Which side chains suit a BolA-like protein? A nanobody interface, one mutant at a time

The surface in question is a patch of a eukaryotic BolA-like protein, built from a helix, the loop after it, the start of a strand and a second helix near the end of the chain. It is mostly polar, with lysines and glutamates around small serines and threonines, plus a proline and a tryptophan that offer something greasier. The binder covering it is a nanobody. Every structure and every effect on binding described here is computed by a prediction model; none was measured in a laboratory.

The target's sequence: MGVTKEKVESTLTSKLNPSHLEVIDTSGGCGAKFEIEIVSEQFEGKRLLARHRLVNAALEEEMKQIHALSIKKAMTPEQWKQQQESNAAA

The starting nanobody: QVQLVESGGGLVQAGGSLRLSCAASGSISSFNTMGWYRQAPGKQRDFLAVIFDTGKIIYADSVKGRFTISRDNAKNTAYLQMNSLKVEDTAVYYCAAISVADLGKRYWGQGTQVTVSS

Modelled complex:
Amino acid sequence: MGVTKEKVESTLTSKLNPSHLEVIDTSGGCGAKFEIEIVSEQFEGKRLLARHRLVNAALEEEMKQIHALSIKKAMTPEQWKQQQESNAAA
Amino acid sequence: QVQLVESGGGLVQAGGSLRLSCAASGSISSFNTMGWYRQAPGKQRDFLAVIFDTGKIIYADSVKGRFTISRDNAKNTAYLQMNSLKVEDTAVYYCAAISVADLGKRYWGQGTQVTVSS
């Protein structure tokens, strides 16, 4: 049995203080597989691999029960703002 | 210039309720998140609840079911309804807000004291 989506959300919020967070249980509600979109200022100055390591480190306890974690987006607030502005201008 | 001002703290008996308010003023009229934290003497500041501009709400396990966060965007204000208060809820409660328009800068209020007596 995995962890709840709510636990994953609470942990990421507490440790990474995101300005945007989406967590999707892709294991049919079993809490074994998740997809994550996260925007955090703590990603500033870090390449993508280091950002993924921050997310994995934040979820160290949960990762003991999670089978698969897919990080779909790991962006800084500046990157997120630029994406939103580019979409609006299109 | 962004200012967050908390109010509504005070002394309450265990089992009681308090409602905290956080009014934001200044050059930013909207925030991607508004949230509540607390800090007891000698401890780290703990996350309690956050509400995103999408309406998504996230609670810490320690307060889920007892605390309710809400916001009034017209007043640029967040609220924390605290029910079934326990002595261990005694702390300074802080409001925080984040705007991606200000590159994700987090703003803090000055804090408001909540003391729960048995």

Residues are numbered sequentially along each chain as shown. In the starting model, the binder's F52 sits against the target's P18, S19 and H20, while I58 lies over E9 and S10. K56 forms a salt bridge with E9, and D61 forms one with K7. Y37 and R106 hydrogen-bond to N17, and V100 rests on W80. Each mutant below is compared with the best design so far.

Is the I58V/V100I mutant an improvement over the starting design for binding the target? Yes, a large one by prediction, and it becomes the best design so far. V58 still covers the target's E9 and S10, as I58 did. I100 keeps V100's contact with W80 and adds K81, perhaps because isoleucine is slightly larger. Nearby, the binder's T33 now hydrogen-bonds to the backbone of S19, and D53 to H20. The two mutations came together, so neither can claim the credit.

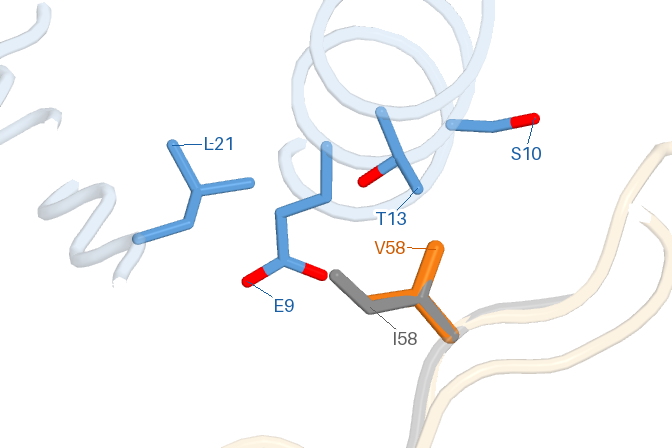
I58V near the target's E9, S10, T13 and L21, with the old side chain in gray, the new one in orange and the target's residues in blue. Here and below, any dashes link polar atoms that lie close in one sampled model; the text goes by what most predictions agree on, which may be fewer bonds.

Gain, loss or neutral: how should F52W/I57T be labeled for binding? Loss, and a large one in the model. F52 lies against the target's P18, S19, H20 and L21, while I57 has no steady contact. The mutant gets no reliable pose, so its new contacts can't be read. Tryptophan may simply be too big for the space phenylalanine fills.

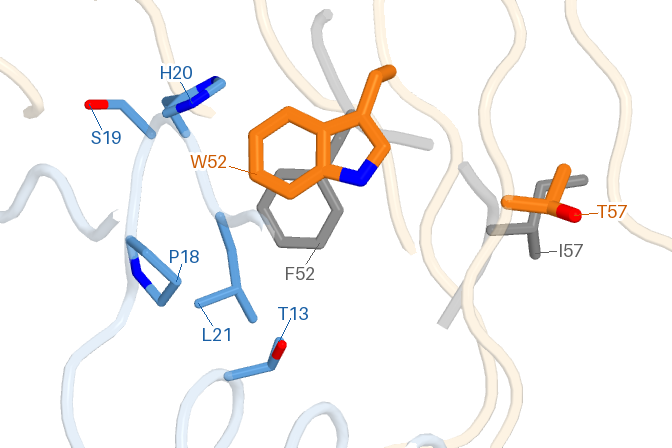
F52W and I57T, with the target's T13, P18, S19, H20 and L21.

Is F52L/R106K harmful or helpful to the complex with the target? Harmful, with a large predicted drop. F52 covers P18 through L21 on the target, and R106's side chain hydrogen-bonds to the backbone of N17. With both replaced, the model finds no placement it trusts. Leucine is smaller than phenylalanine and lacks its flat ring, which may leave this patch poorly filled, though K106 could share the blame.

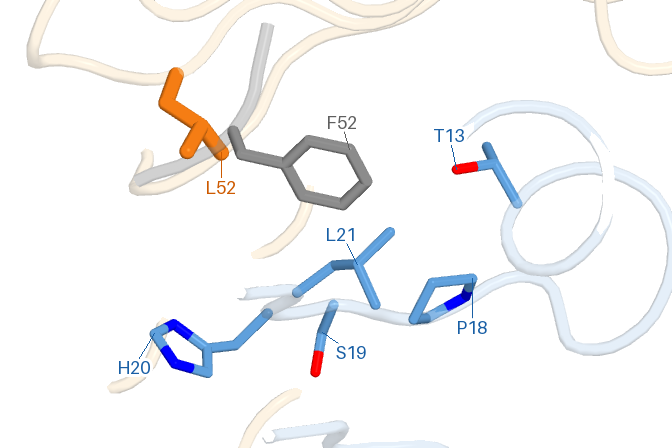
F52L laid onto the earlier design's pose, with the target's T13, P18, S19, H20 and L21.

I'm deciding whether to order the F52V/V58E mutant. Does it bind better or worse than the best design so far? Much worse, according to the prediction. F52 would give up its aromatic ring over P18, S19, H20 and L21, and V58 its nonpolar contact with E9 and S10. No dependable pose emerges. A likely problem is that E58 puts a charged group where a small greasy one had been, beside a glutamate of the target.

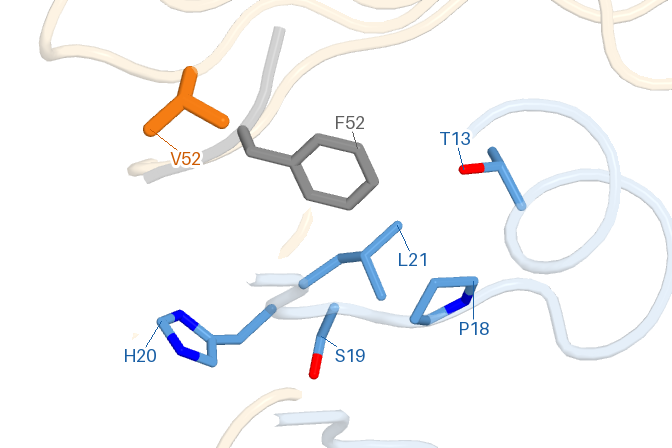
F52V laid onto the earlier design's pose, with the target's T13, P18, S19, H20 and L21.

Is the L103W/R106H mutant an improvement? No, it's a predicted step backward, so the best design stays as it was. W103 reaches E78 as well as the K81 that L103 already met. H106, however, makes only slight contact with N17 and E41, where R106 had hydrogen-bonded to N17's backbone. That lost bond may cost more than the tryptophan adds.

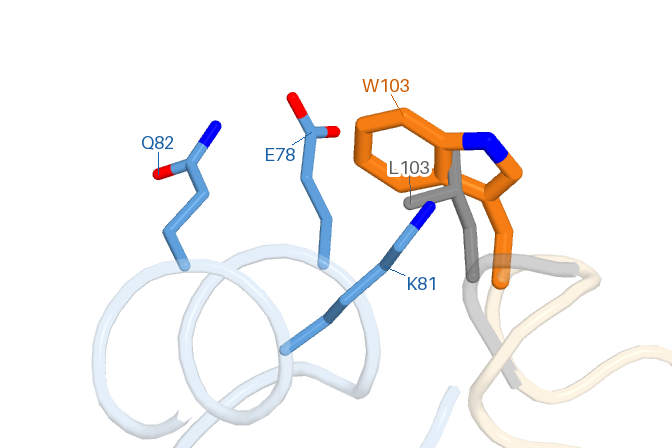
L103W, with the target's E78, K81 and Q82.

Should T54W/L103Y be called a gain, a loss or neutral? A loss, predicted to be large. T54 only grazes the target's H20 and E22, and L103 rests on K81. Both replacements are bulkier, which may be hard to accommodate, but without a credible pose the contacts can't show which one does the damage.

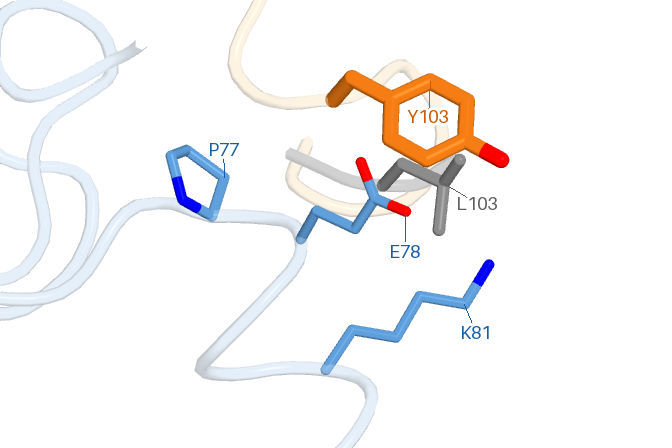
L103Y, with the target's P77, E78 and K81.

Is V50L/K105N harmful or helpful? Harmful, and the predicted loss is large. The contacts hardly account for it. L50 still touches the target's T13, as V50 did. N105 loses a light contact that K105 made with E41, and the binder's F47 no longer meets S10. Leucine's extra size at position 50 might be a strain, but that is a guess.

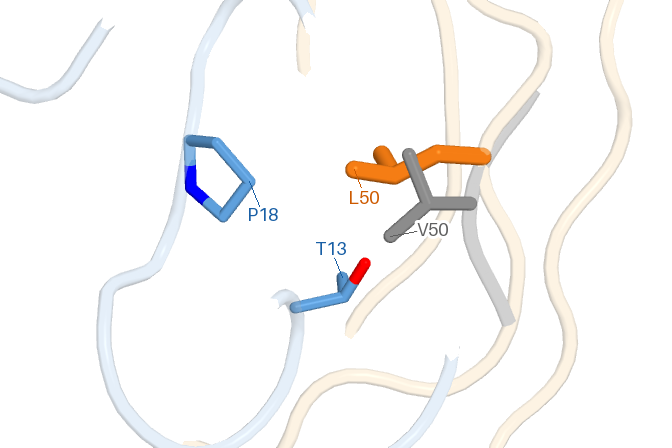
V50L, with the target's T13 and P18.

I'm weighing up an order for the I28T/L103G mutant. Better or worse? Better, the model predicts, and it becomes the best design so far. The contacts don't say why. Neither I28 nor T28 holds on to the target steadily. G103 gives up L103's contact with K81 for a faint touch on P77, and F47 loses S10 here too. Whatever helps isn't visible as a new contact.

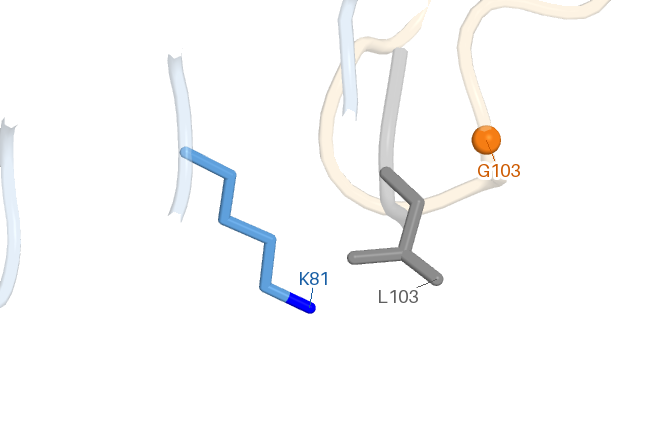
L103G, with the target's K81.

Does F52L/I98K improve on this new best design? No, it's a large step backward by prediction. F52 is again taken off P18, S19, H20 and L21, and I98 off S19. The model can't place the mutant with confidence. Exchanging a nonpolar side chain for a charged lysine at 98, on top of a smaller residue at 52, plausibly weakens the greasy part of the interface.

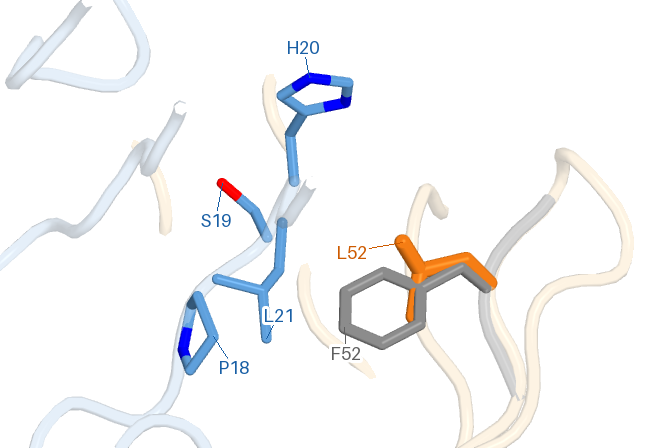
F52L laid onto the earlier design's pose, with the target's P18, S19, H20 and L21.

What label fits T33P/Y59I: gain, loss or neutral? Loss, again a large one in the prediction. P33 still lies against the target's S19, as T33 did. The change is clearer at 59, where Y59's backbone hydrogen bond to S10 gives way to a glancing contact from I59. F52 also comes off P18, S19 and H20, while V58 picks up T13. Losing that much of F52's contact is a reasonable explanation.

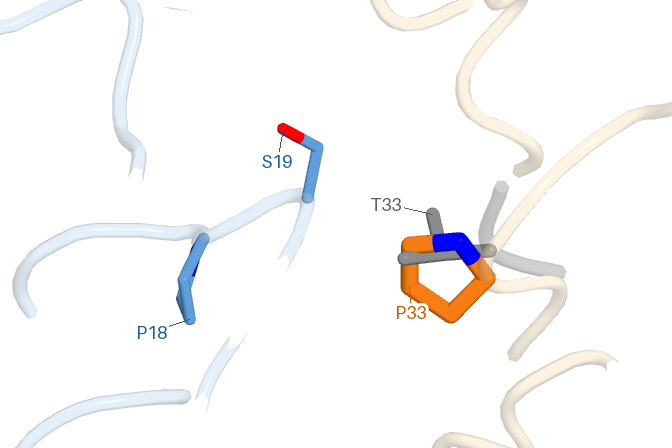
T33P, with the target's P18 and S19.

Is V58K/I100L harmful or helpful to the complex? Harmful, with a large predicted drop. V58 covers E9 and S10, and I100 now touches S19, P77, W80 and K81. The mutant has no pose worth reading. Lysine replaces a small nonpolar side chain with a long charged one, which may cost the close fit even with E9 nearby. Leucine is as large as isoleucine but branches differently, so it may contribute as well.

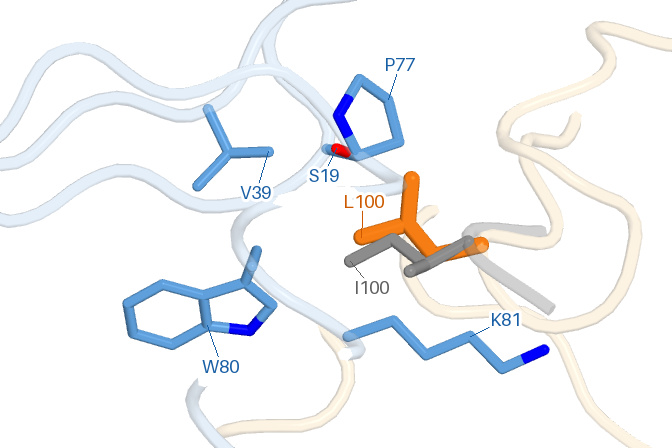
I100L laid onto the earlier design's pose, with the target's S19, V39, P77, W80 and K81.

I'm considering ordering V50T/A101S. Does it bind better or worse? Neither; it's predicted to be about the same, so the best design is kept. T50 still sits on the target's T13, S101 brushes K81 just as A101 did, and the binder's N32 gains S19. Threonine is close to valine in size, which probably explains why so little moves.

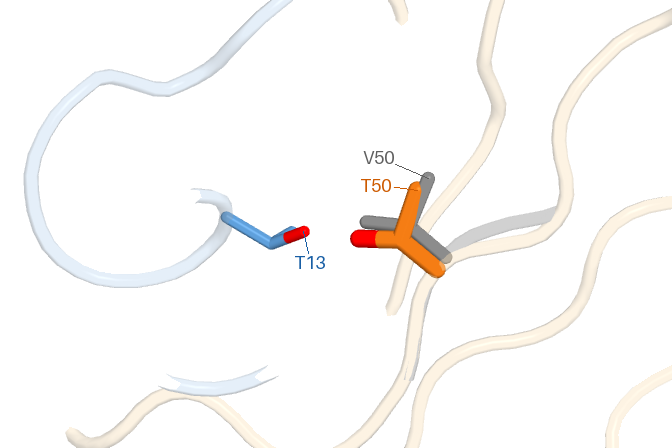
V50T, with the target's T13.

Is the T33N/F52W mutant an improvement? No, it's much worse in the prediction. T33 touches S19, and F52 covers P18, S19, H20 and L21. With N33 and W52 in place, the pose is too uncertain to interpret. Tryptophan's bulk at 52 is a fair suspect, though N33 can't be ruled out.

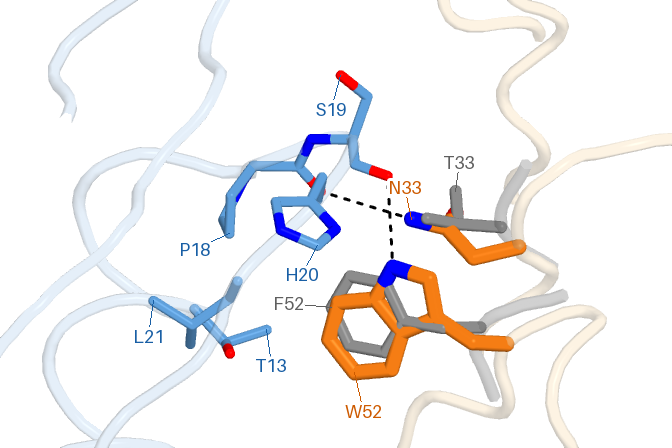
T33N and F52W, with the target's T13, P18, S19, H20 and L21.

Gain, loss or neutral for K56R/R106S? Loss, and a large one by prediction. K56 forms salt bridges with the target's E9 and E22 and lies along L21, despite having K5 nearby. R56 bridges E6 and E9 instead, giving up E22 and L21. At 106, arginine's hydrogen bond to N17 shrinks to a light touch from S106, probably because serine is too short.

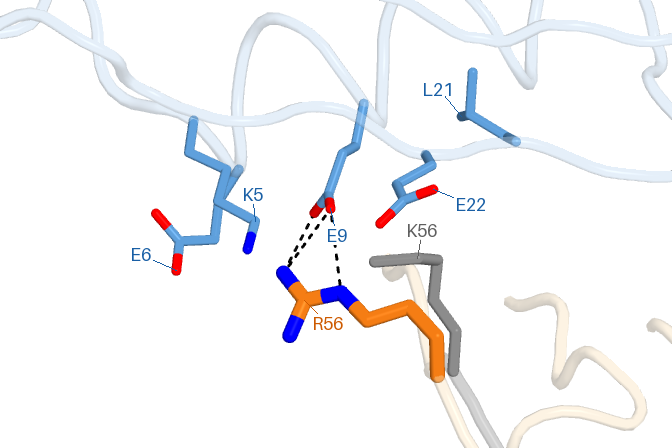
K56R, with the target's K5, E6, E9, L21 and E22.

Is Y59F/G104A harmful or helpful? Harmful, to a plain degree, in the model. The contacts don't reveal the reason. F59 keeps the hydrogen bond to S10, as expected for a bond made by the binder's backbone. A104 even settles more firmly on P77 than G104 did, though it loses a faint contact with E41.

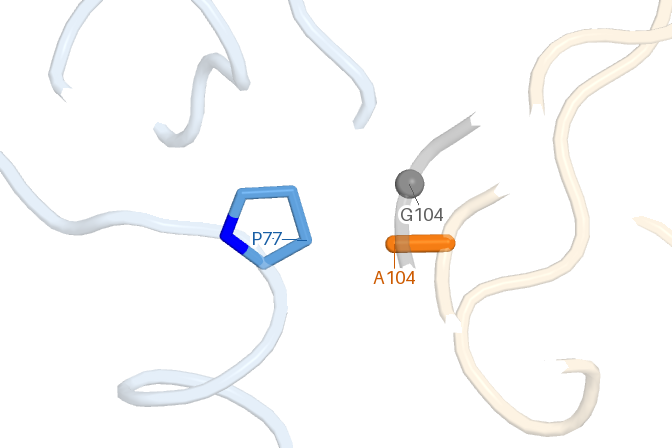
G104A, with the target's P77.

Suppose I order G103T/G104Q. Better or worse than the best design so far? Neither, the prediction says; it's about the same, and the best design stands. T103 lightly touches P77 and K81, and Q104 gains a hydrogen bond to E78. Meanwhile I100 loses W80 and K81. The polar gain and the nonpolar loss may roughly cancel.

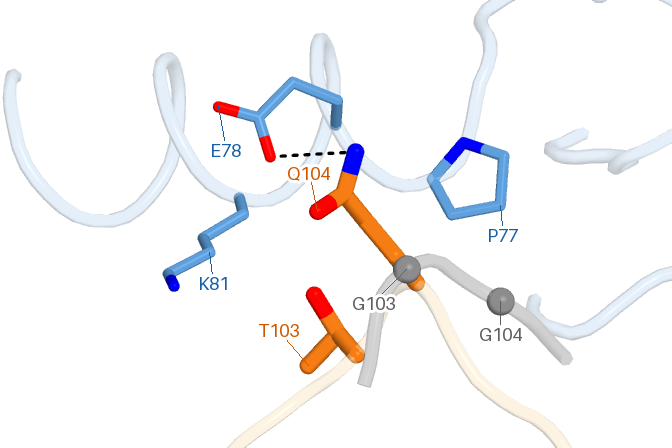
G103T and G104Q, with the target's P77, E78 and K81.

Does V58Y/I100Y improve binding? No, it's predicted to be far worse. V58 sits over E9 and S10, and I100 over S19, P77, W80 and K81. Tyrosine is larger than either and adds a polar hydroxyl, so crowding is a plausible cause. The model offers no firm pose to confirm it.

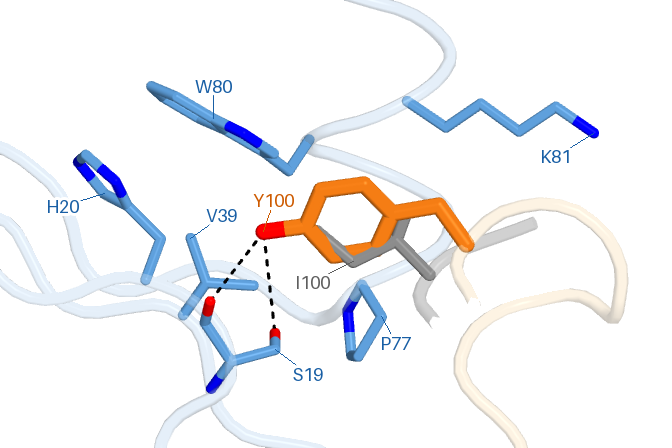
I100Y, with the target's S19, H20, V39, P77, W80 and K81.

And T33K/R106Q: gain, loss or neutral? Gain, by prediction, and it becomes the best design so far. T33 merely rested on S19, whereas K33 hydrogen-bonds to N17 and to the backbone of P18. Q106 keeps R106's hydrogen bond to N17 but not its broader packing there. Lysine's longer, polar side chain probably helps it reach the loop, though the two mutations weren't separated.

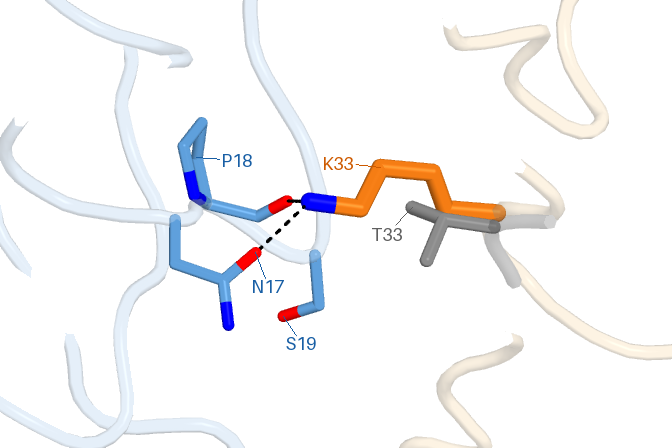
T33K, with the target's N17, P18 and S19.

That mutant is the best overall, predicted to bind far better than the starting design. It carries I28T, T33K, I58V, V100I, L103G and R106Q: QVQLVESGGGLVQAGGSLRLSCAASGSTSSFNKMGWYRQAPGKQRDFLAVIFDTGKIVYADSVKGRFTISRDNAKNTAYLQMNSLKVEDTAVYYCAAISIADGGKQYWGQGTQVTVSS

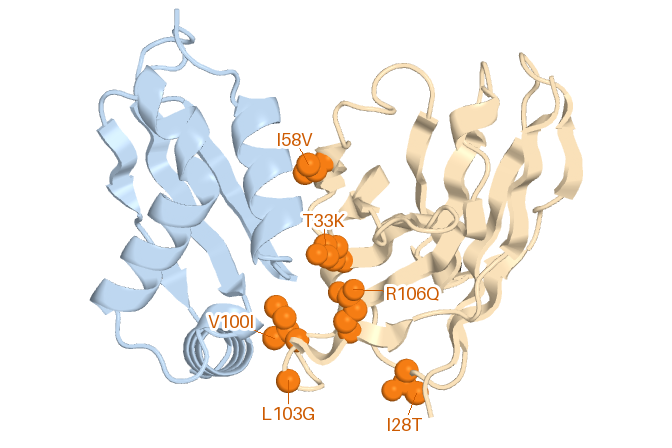
The whole final complex, with the target in pale blue, the binder in pale orange and the side chains that differ from the start as orange spheres.

So what does this target want from a binder? The predictions favor phenylalanine at 52, over P18 to L21. Tryptophan, leucine and valine all appear in badly failing mutants, always with a partner mutation. At 58 they favor a small nonpolar side chain against E9 and S10, not a charged or bulky one. Isoleucine looks best at 100, near P77 and W80, although leucine and tyrosine were tried only alongside changes at 58.

Around the N17 loop, polar side chains that can reach it do well, with lysine at 33 and glutamine at 106. Lysine, histidine and serine at 106 all came in losing pairs. K56 is worth keeping for its salt bridges to E9 and E22, and D61 for its bridge to K7. Position 50 seems to accept valine or threonine against T13, while leucine is doubtful. Y59's backbone bond to S10 also deserves protecting. At 103, glycine is the safer choice over large aromatics, for reasons the contacts leave open.